User: What chemical problem does this site pose? The target is a DUF2691 family protein from Priestia, possibly a single domain of it, and the binder is a 64-residue minibinder.

Target: MGLDEREGLRMRRGITFEIPNAYGNYLLDILEPLSALELFWSIEEQEIYTVQGDSLSDTLLFPNNTTIENKPFWKALEENEYYIIFSDLKAYSTSSIGMVNTYSDFLQSNCQMVLLIADCTIVTIYCKNPHLLEALYNQVVAKAFNNIEFITNENDTRAHLSN

Starting binder: MISEEFESSIAKNTIELLEEKGQEELWEKLMEKLKGAEDEDEEEAIVFAFAIENWEELKKLAEQ

Predicted complex (target, then binder):
Amino acid sequence: MGLDEREGLRMRRGITFEIPNAYGNYLLDILEPLSALELFWSIEEQEIYTVQGDSLSDTLLFPNNTTIENKPFWKALEENEYYIIFSDLKAYSTSSIGMVNTYSDFLQSNCQMVLLIADCTIVTIYCKNPHLLEALYNQVVAKAFNNIEFITNENDTRAHLSN
Amino acid sequence: MISEEFESSIAKNTIELLEEKGQEELWEKLMEKLKGAEDEDEEEAIVFAFAIENWEELKKLAEQ
Repeated sequence: MGLDEREGLRMRRGITFEIPNAYGNYLLDILEPLSALELFWSIEEQEIYTVQGDSLSDTLLFPNNTTIENKPFWKALEENEYYIIFSDLKAYSTSSIGMVNTYSDFLQSNCQMVLLIADCTIVTIYCKNPHLLEALYNQVVAKAFNNIEFITNENDTRAHLSN
Repeated sequence: MISEEFESSIAKNTIELLEEKGQEELWEKLMEKLKGAEDEDEEEAIVFAFAIENWEELKKLAEQ
């Protein structure tokens, strides 16, 4: 195995970790380092319900949206408390939003981040810019989320970047 | 190389924001980080990292 193959196998693709199974602002907590960037957001699947008072509502955090402009996206995260069951979010560097199904598609696209949440707690983030990935990792560590691991070329078994 | 275009775009927007609304302290902080840069690509990467590291201050400036 050559040096290039070994480095490719250890190349970082993303992170996995667990959030509490609880009401909160965990998307804001995770994504804050990106809040000064101009990004375009795709909400491809969601079961994220707002909390009103002390109780869960049947209102989605991103109602009737498949794409969202940057400013409304952050406003929704900042102004609400919510419960996350299931989520498939993507961030793009331009408003030209295309399909991203595989990691190869991701690398060839203007998509900068894929964020998946499953089973209320399991978060998977793919991020191709190394500075962003490091910032997200440091943020997740600072928030003390559980079971934090890098996704690498060696350990990634996911066929599709979706839930 | 779509990631490099992304970094360049964010770096440019960050400089424009600082030129328009930035405070002396943020400018001096960025200039200090740029001292070791050897070319334009390295400068853009440093400005991009600066935008991420100082996201809270830059967000506040953009909202003024």

Expert: The site mixes exposed leucines and a proline with glutamates and other polar side chains, so a binder must cover greasy surface while accommodating charge nearby. The starting design approaches it with its first and third helices. All structures and effects on binding here are computed, reflecting how a model judges the interface, and none is measured. Each variant is compared with the reference, the best design so far.

User: What happens with p.Ile2Lys and p.Trp55Lys together? The binder's Ile2, in a loop, has no steady partner, while Trp55 in helix 3 rests on target Glu32 and Pro33.

Expert: The pair is predicted to bind far worse. No reliable complex emerges. Losing the ring over Pro33 may matter, but either mutation could be responsible.

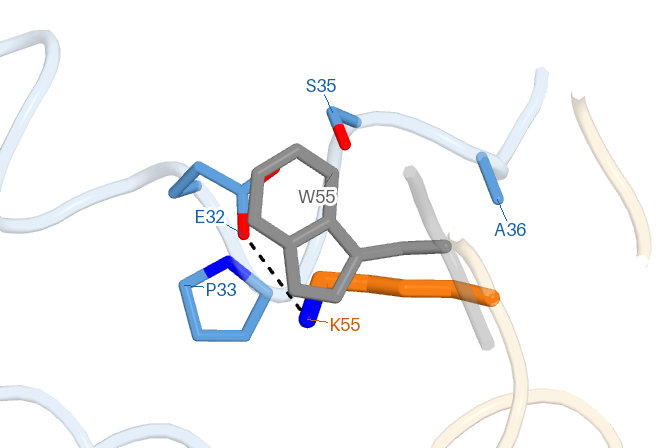
The p.Trp55Lys site near target Glu32 and Pro33, with the old side chain gray, the new one orange and target residues blue. Each close-up shows one of several predicted models, with close polar atoms joined by dashes; the text follows the consensus of the predictions, so the two can differ.

User: And p.Glu7Tyr with p.Ala45Gln? Glu7 in helix 1 hydrogen-bonds to target Asn129, and Ala45 in helix 3 grazes target His131.

Expert: Predicted binding is reduced. Tyr7 keeps the hydrogen bond and leans on His131, which Gln45 only brushes. The binder's Ile52 gains contact with target Leu37, but its Ser3 loses a hydrogen bond to Asn129, a loss that may outweigh the added packing.

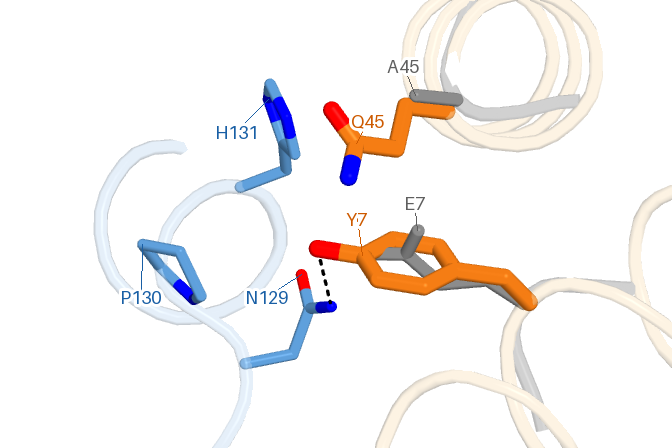
Mutations p.Glu7Tyr and p.Ala45Gln beside target Asn129, Pro130 and His131.

User: What about p.Ile2Lys with p.Trp55Leu, putting an aliphatic group where the ring meets target Glu32 and Pro33?

Expert: This is expected to be a much weaker binder. The model cannot place it with confidence. Leucine may cover too little surface, though the shared p.Ile2Lys could account for both this result and the earlier one.

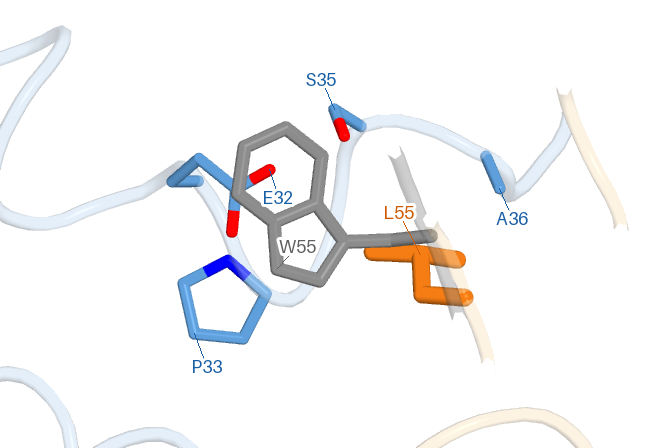
The p.Trp55Leu site with target Glu32, Pro33, Ser35 and Ala36.

User: How do p.Ile52Val and p.Lys59Arg fare? In helix 3, Ile52 lies against target His131 and Leu132, and Lys59 forms a salt bridge with target Glu78.

Expert: Together they are expected to reduce affinity sharply. The binding arrangement becomes uncertain. Arginine preserves the charge, so the shorter reach of valine is a plausible cause, though it is not isolated.

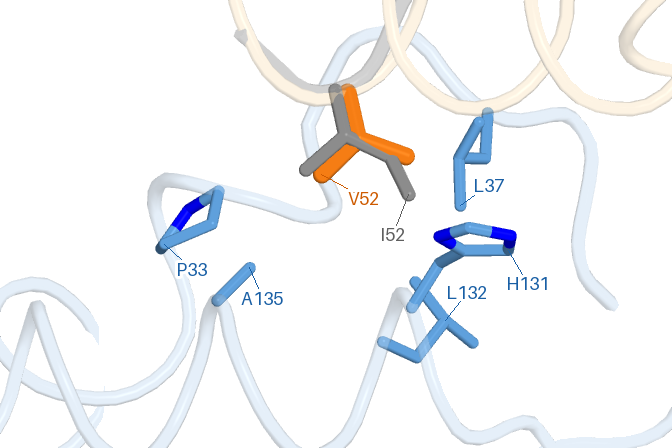
Mutation p.Ile52Val, overlaid on the reference pose, near target Leu37, His131 and Leu132.

User: Suppose helix 1 takes p.Phe6Leu and p.Glu7Asp. Phe6 nestles among target Leu39, Ser93, Gln112 and Leu132, and Glu7 bonds to target Asn129.

Expert: The combination is computed to be highly unfavorable. It yields no dependable pose. Both side chains shrink, which could loosen the packing, the hydrogen bond or both.

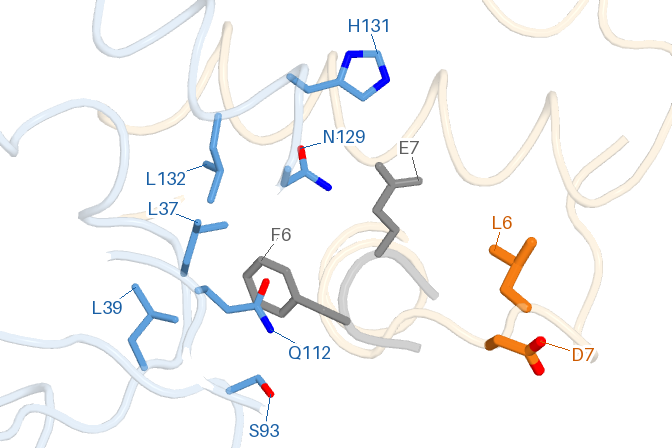
Mutations p.Phe6Leu and p.Glu7Asp, overlaid on the reference pose, near target Leu39, Gln112 and Asn129.

User: What of p.Phe48Tyr with p.Trp55Tyr? Phe48 in helix 3 covers target Asn129, His131 and Leu132, while Trp55 covers target Glu32 and Pro33.

Expert: Predicted binding drops steeply. Although both positions remain aromatic, no convincing complex forms. A hydroxyl at 48 could be hard to bury, or the smaller ring at 55 could fit poorly.

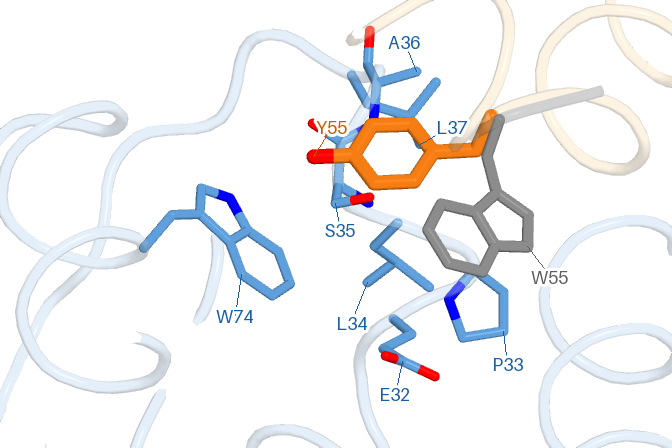
Mutation p.Trp55Tyr, overlaid on the reference pose, beside target Glu32 and Pro33.

User: Ala51 in helix 3 just brushes target Ala36. What does p.Ala51Leu do?

Expert: It is predicted to bind much worse. With no trustworthy pose the reason is a guess, but leucine may be too bulky for the gap.

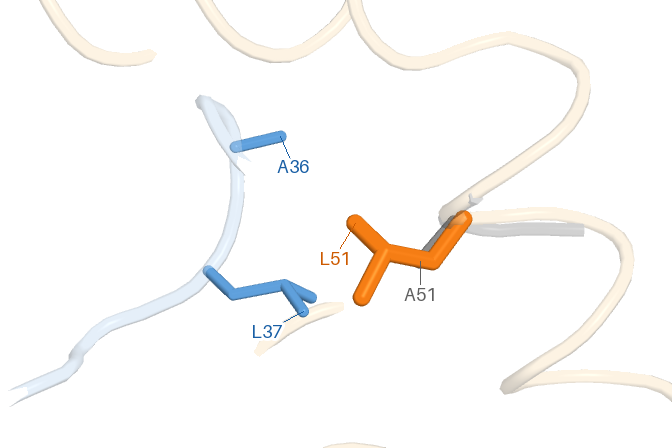
Mutation p.Ala51Leu, overlaid on the reference pose, facing target Ala36 and Leu37.

User: And p.Ile2Ala alone, at the loop position without a steady target contact?

Expert: A large loss of affinity is expected. Ala2 lightly touches target Ser109, Gln112 and Lys128, which does not explain the drop. This sensitivity is further reason not to blame position 55 alone in the variants carrying p.Ile2Lys.

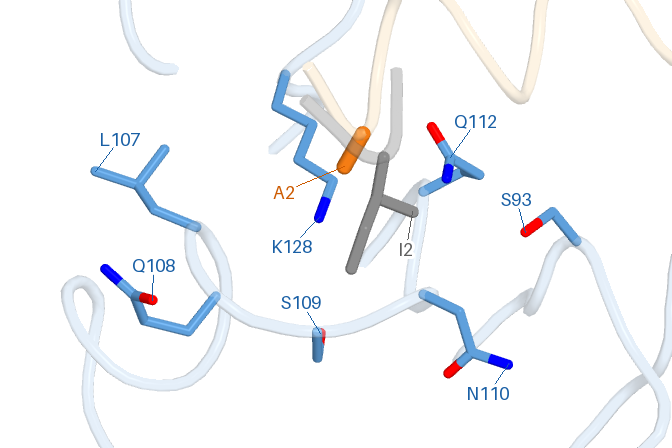
The p.Ile2Ala site near target Ser109, Gln112 and Lys128.

User: Ala49 in helix 3 scarcely reaches target His131. How does p.Ala49Ile fare?

Expert: It is expected to enhance affinity greatly, and this variant becomes the reference. Ile49 packs against His131, probably filling space that a methyl group leaves open. Elsewhere, the binder's Ile10 gains contact with target Glu38 and its Leu58 with target Ala36, suggesting a closer fit overall.

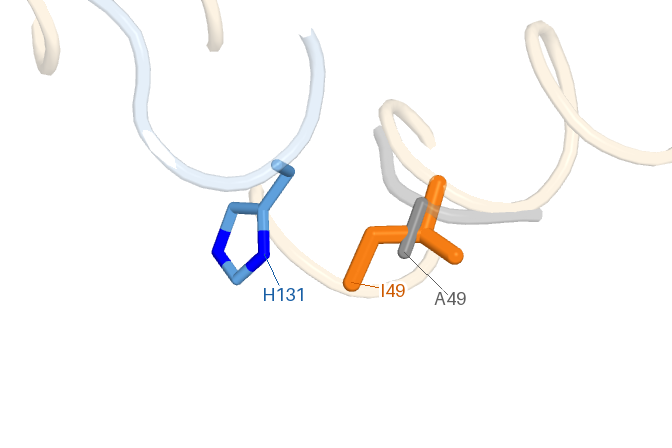
Mutation p.Ala49Ile beside target His131.

User: With Ile49 in place, Phe6 contacts target Leu39, Ser93 and Gln112. What about p.Phe6Leu by itself?

Expert: Predicted binding is greatly reduced. The binder has no well-defined placement, which suggests that leucine cannot replace the broad, flat ring, even with Glu7 intact.

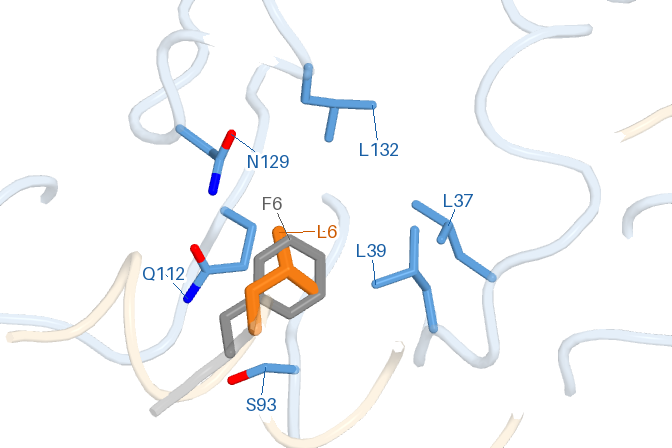
The p.Phe6Leu site among target Leu39, Ser93 and Gln112.

User: And p.Phe6Tyr, which adds a hydroxyl to the ring touching those same residues?

Expert: That is computed to be strongly unfavorable. No reliable pose results. The hydroxyl may lack room or a hydrogen-bond partner, so an aromatic ring alone seems insufficient.

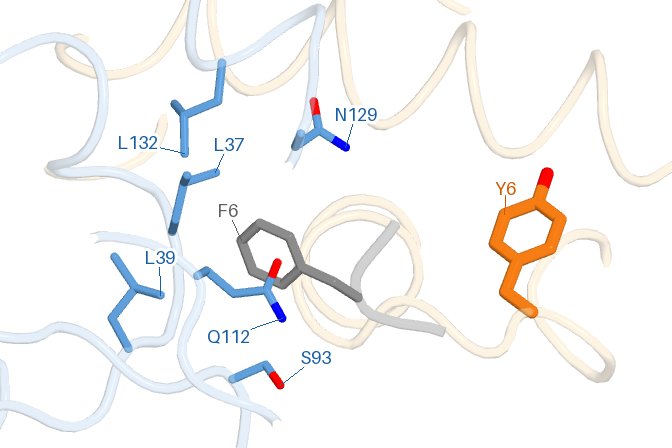
Mutation p.Phe6Tyr, overlaid on the reference pose, among target Leu39, Ser93 and Gln112.

User: What does p.Trp55Asp do where the tryptophan lies on target Glu32 and Pro33?

Expert: The variant is expected to be a far weaker binder. Its position on the target is unresolved. Aspartate probably both uncovers Pro33 and brings a repelling negative charge toward Glu32.

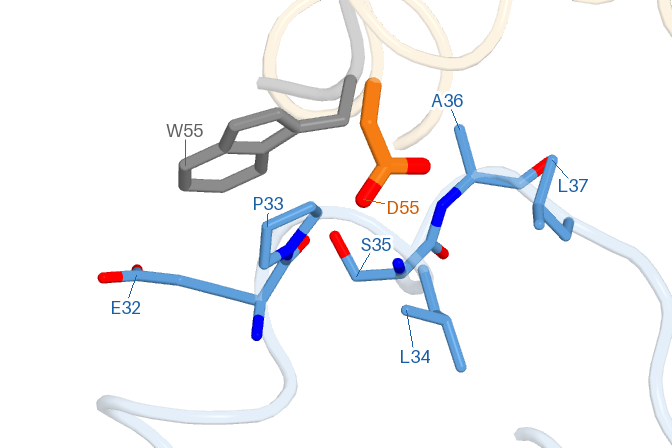
Mutation p.Trp55Asp, overlaid on the reference pose, near target Glu32 and Pro33.

User: Ile10 in helix 1 sits against target Leu37 and Glu38. How about p.Ile10Arg?

Expert: It is predicted to bind far worse. The model finds no credible arrangement. Arginine could in principle pair with Glu38, but nonpolar packing on Leu37 seems to matter more.

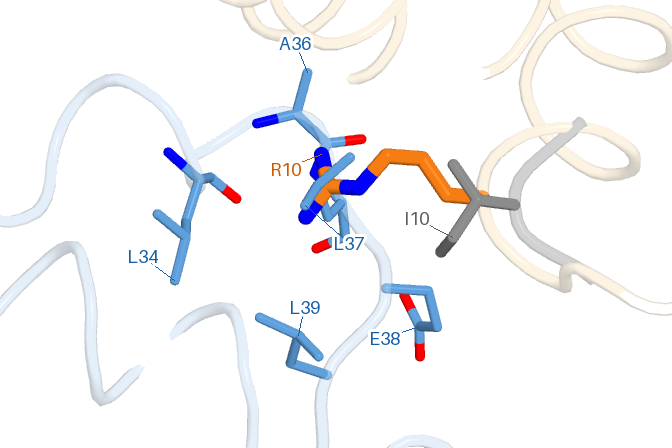
Mutation p.Ile10Arg, overlaid on the reference pose, beside target Leu37 and Glu38.

User: What if p.Phe6Ile puts a branched side chain against target Leu39, Ser93 and Gln112?

Expert: Expected affinity falls sharply. No pose is dependable. As with leucine, hydrophobic character apparently cannot make up for a different shape.

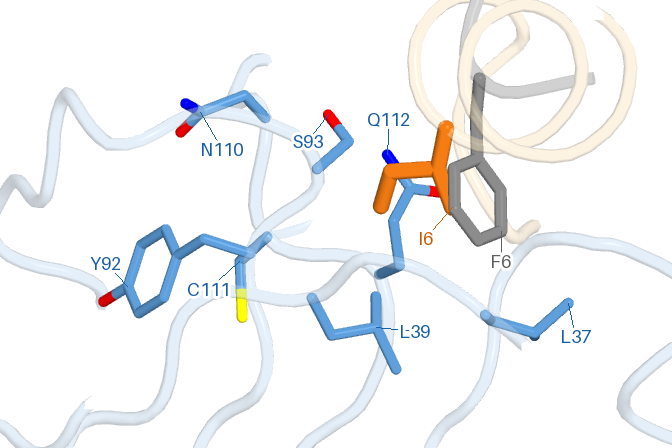
Mutation p.Phe6Ile, overlaid on the reference pose, near target Leu39, Ser93 and Gln112.

User: And p.Phe6Tyr with p.Trp55Val, changing both the ring by target Leu39 and the ring by target Pro33?

Expert: Predicted binding is much reduced. The complex is again uncertain. Tyr6 alone already has such an effect, so this says little about valine at 55.

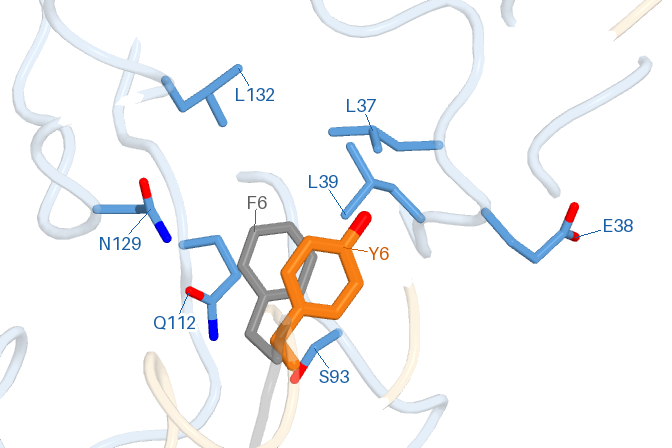
The p.Phe6Tyr site with target Leu39, Ser93, Gln112 and Leu132.

User: Leu58 in helix 3 rests on target Ala36. What follows from p.Leu58Arg?

Expert: It is computed to be very unfavorable. Arg58 still packs on Ala36 and adds a hydrogen bond to its backbone, while the binder's Ile10 loses touch with target Glu38. These contacts do not readily explain so large a drop.

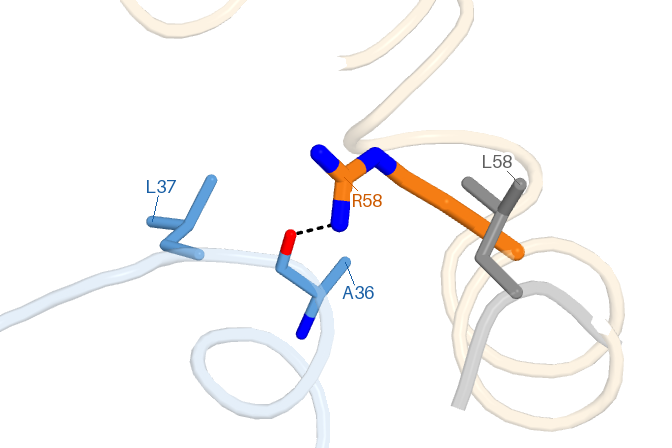
Mutation p.Leu58Arg next to target Ala36 and Leu37.

User: How about p.Trp55Arg with p.Glu56Lys? Trp55 lies on target Glu32 and Pro33, and its helix neighbor Glu56 has no steady target contact.

Expert: The pair is predicted to bind better and becomes the reference, with Ile49 retained. Arg55 keeps the packing on Glu32 and Pro33, and adds a salt bridge to Glu32 and a hydrogen bond to its backbone. Lys56 only grazes Glu32. The binder's Leu58 leaves target Ala36, and its Glu63 no longer sits near the like-charged target Glu78.

Arginine's long chain and flat, charged tip may supply both coverage and charge pairing, and replacing Glu56 may also suit this acidic patch. Neither mutation can take the credit alone.

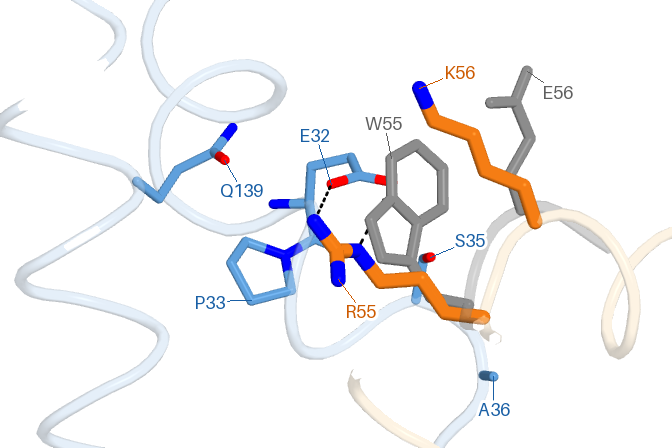
Mutations p.Trp55Arg and p.Glu56Lys near target Glu32 and Pro33.

User: What about p.Ile52Leu with p.Lys59Arg? Ile52 now contacts target Leu132, and Lys59 pairs with target Glu78.

Expert: Predicted binding is essentially unchanged, so the reference stays. Leu52 touches target Leu37, His131 and Leu132. Arg59 keeps the salt bridge and lies against target Ser35 and Trp74. The extra contacts bring no evident gain, but arginine's being tolerated here hints that valine was the difficulty in the earlier pairing, albeit on a different background.

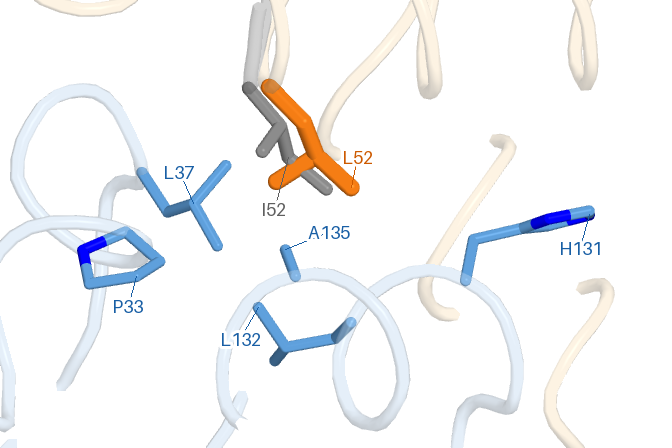
Mutation p.Ile52Leu among target Leu37, His131 and Leu132.

User: Which design comes out best overall?

Expert: The one carrying p.Ala49Ile, p.Trp55Arg and p.Glu56Lys. It is predicted to bind far better than the start, with a confidently modelled interface.

Final binder: MISEEFESSIAKNTIELLEEKGQEELWEKLMEKLKGAEDEDEEEAIVFIFAIENRKELKKLAEQ

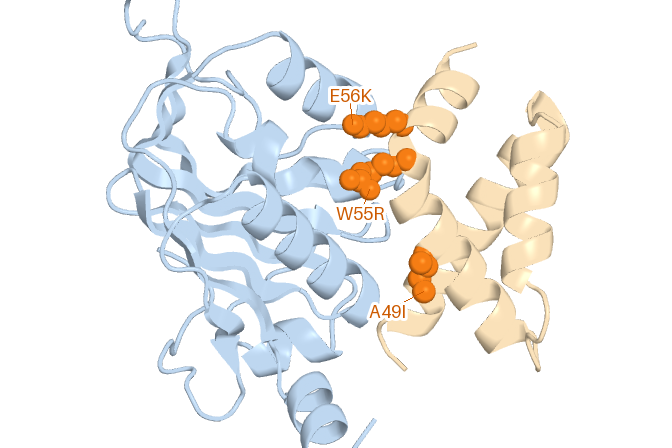
The whole final complex, with the target pale blue, the binder pale orange and the side chains that differ from the start as orange spheres.

User: So what does this target want from a binder?

Expert: In helix 1, the predictions favor phenylalanine at 6 against target Leu39, Ser93 and Gln112, and a nonpolar Ile10 on target Leu37. Glu7 supplies a hydrogen bond to target Asn129.

In helix 3, they favor nonpolar packing around target His131 and Leu132, provided by Phe48, Ile49 and isoleucine or perhaps leucine at 52. Isoleucine at 49 gives the clearest single gain. Positive charge suits the acidic edge, with Arg55, accompanied by Lys56, at target Glu32, and lysine or possibly arginine at 59 facing target Glu78.

The predictions argue against leucine, isoleucine or tyrosine at binder position 6, arginine at 10 or 58, leucine at 51 and aspartate at 55. They also favor keeping Ile2, although its contacts do not show why.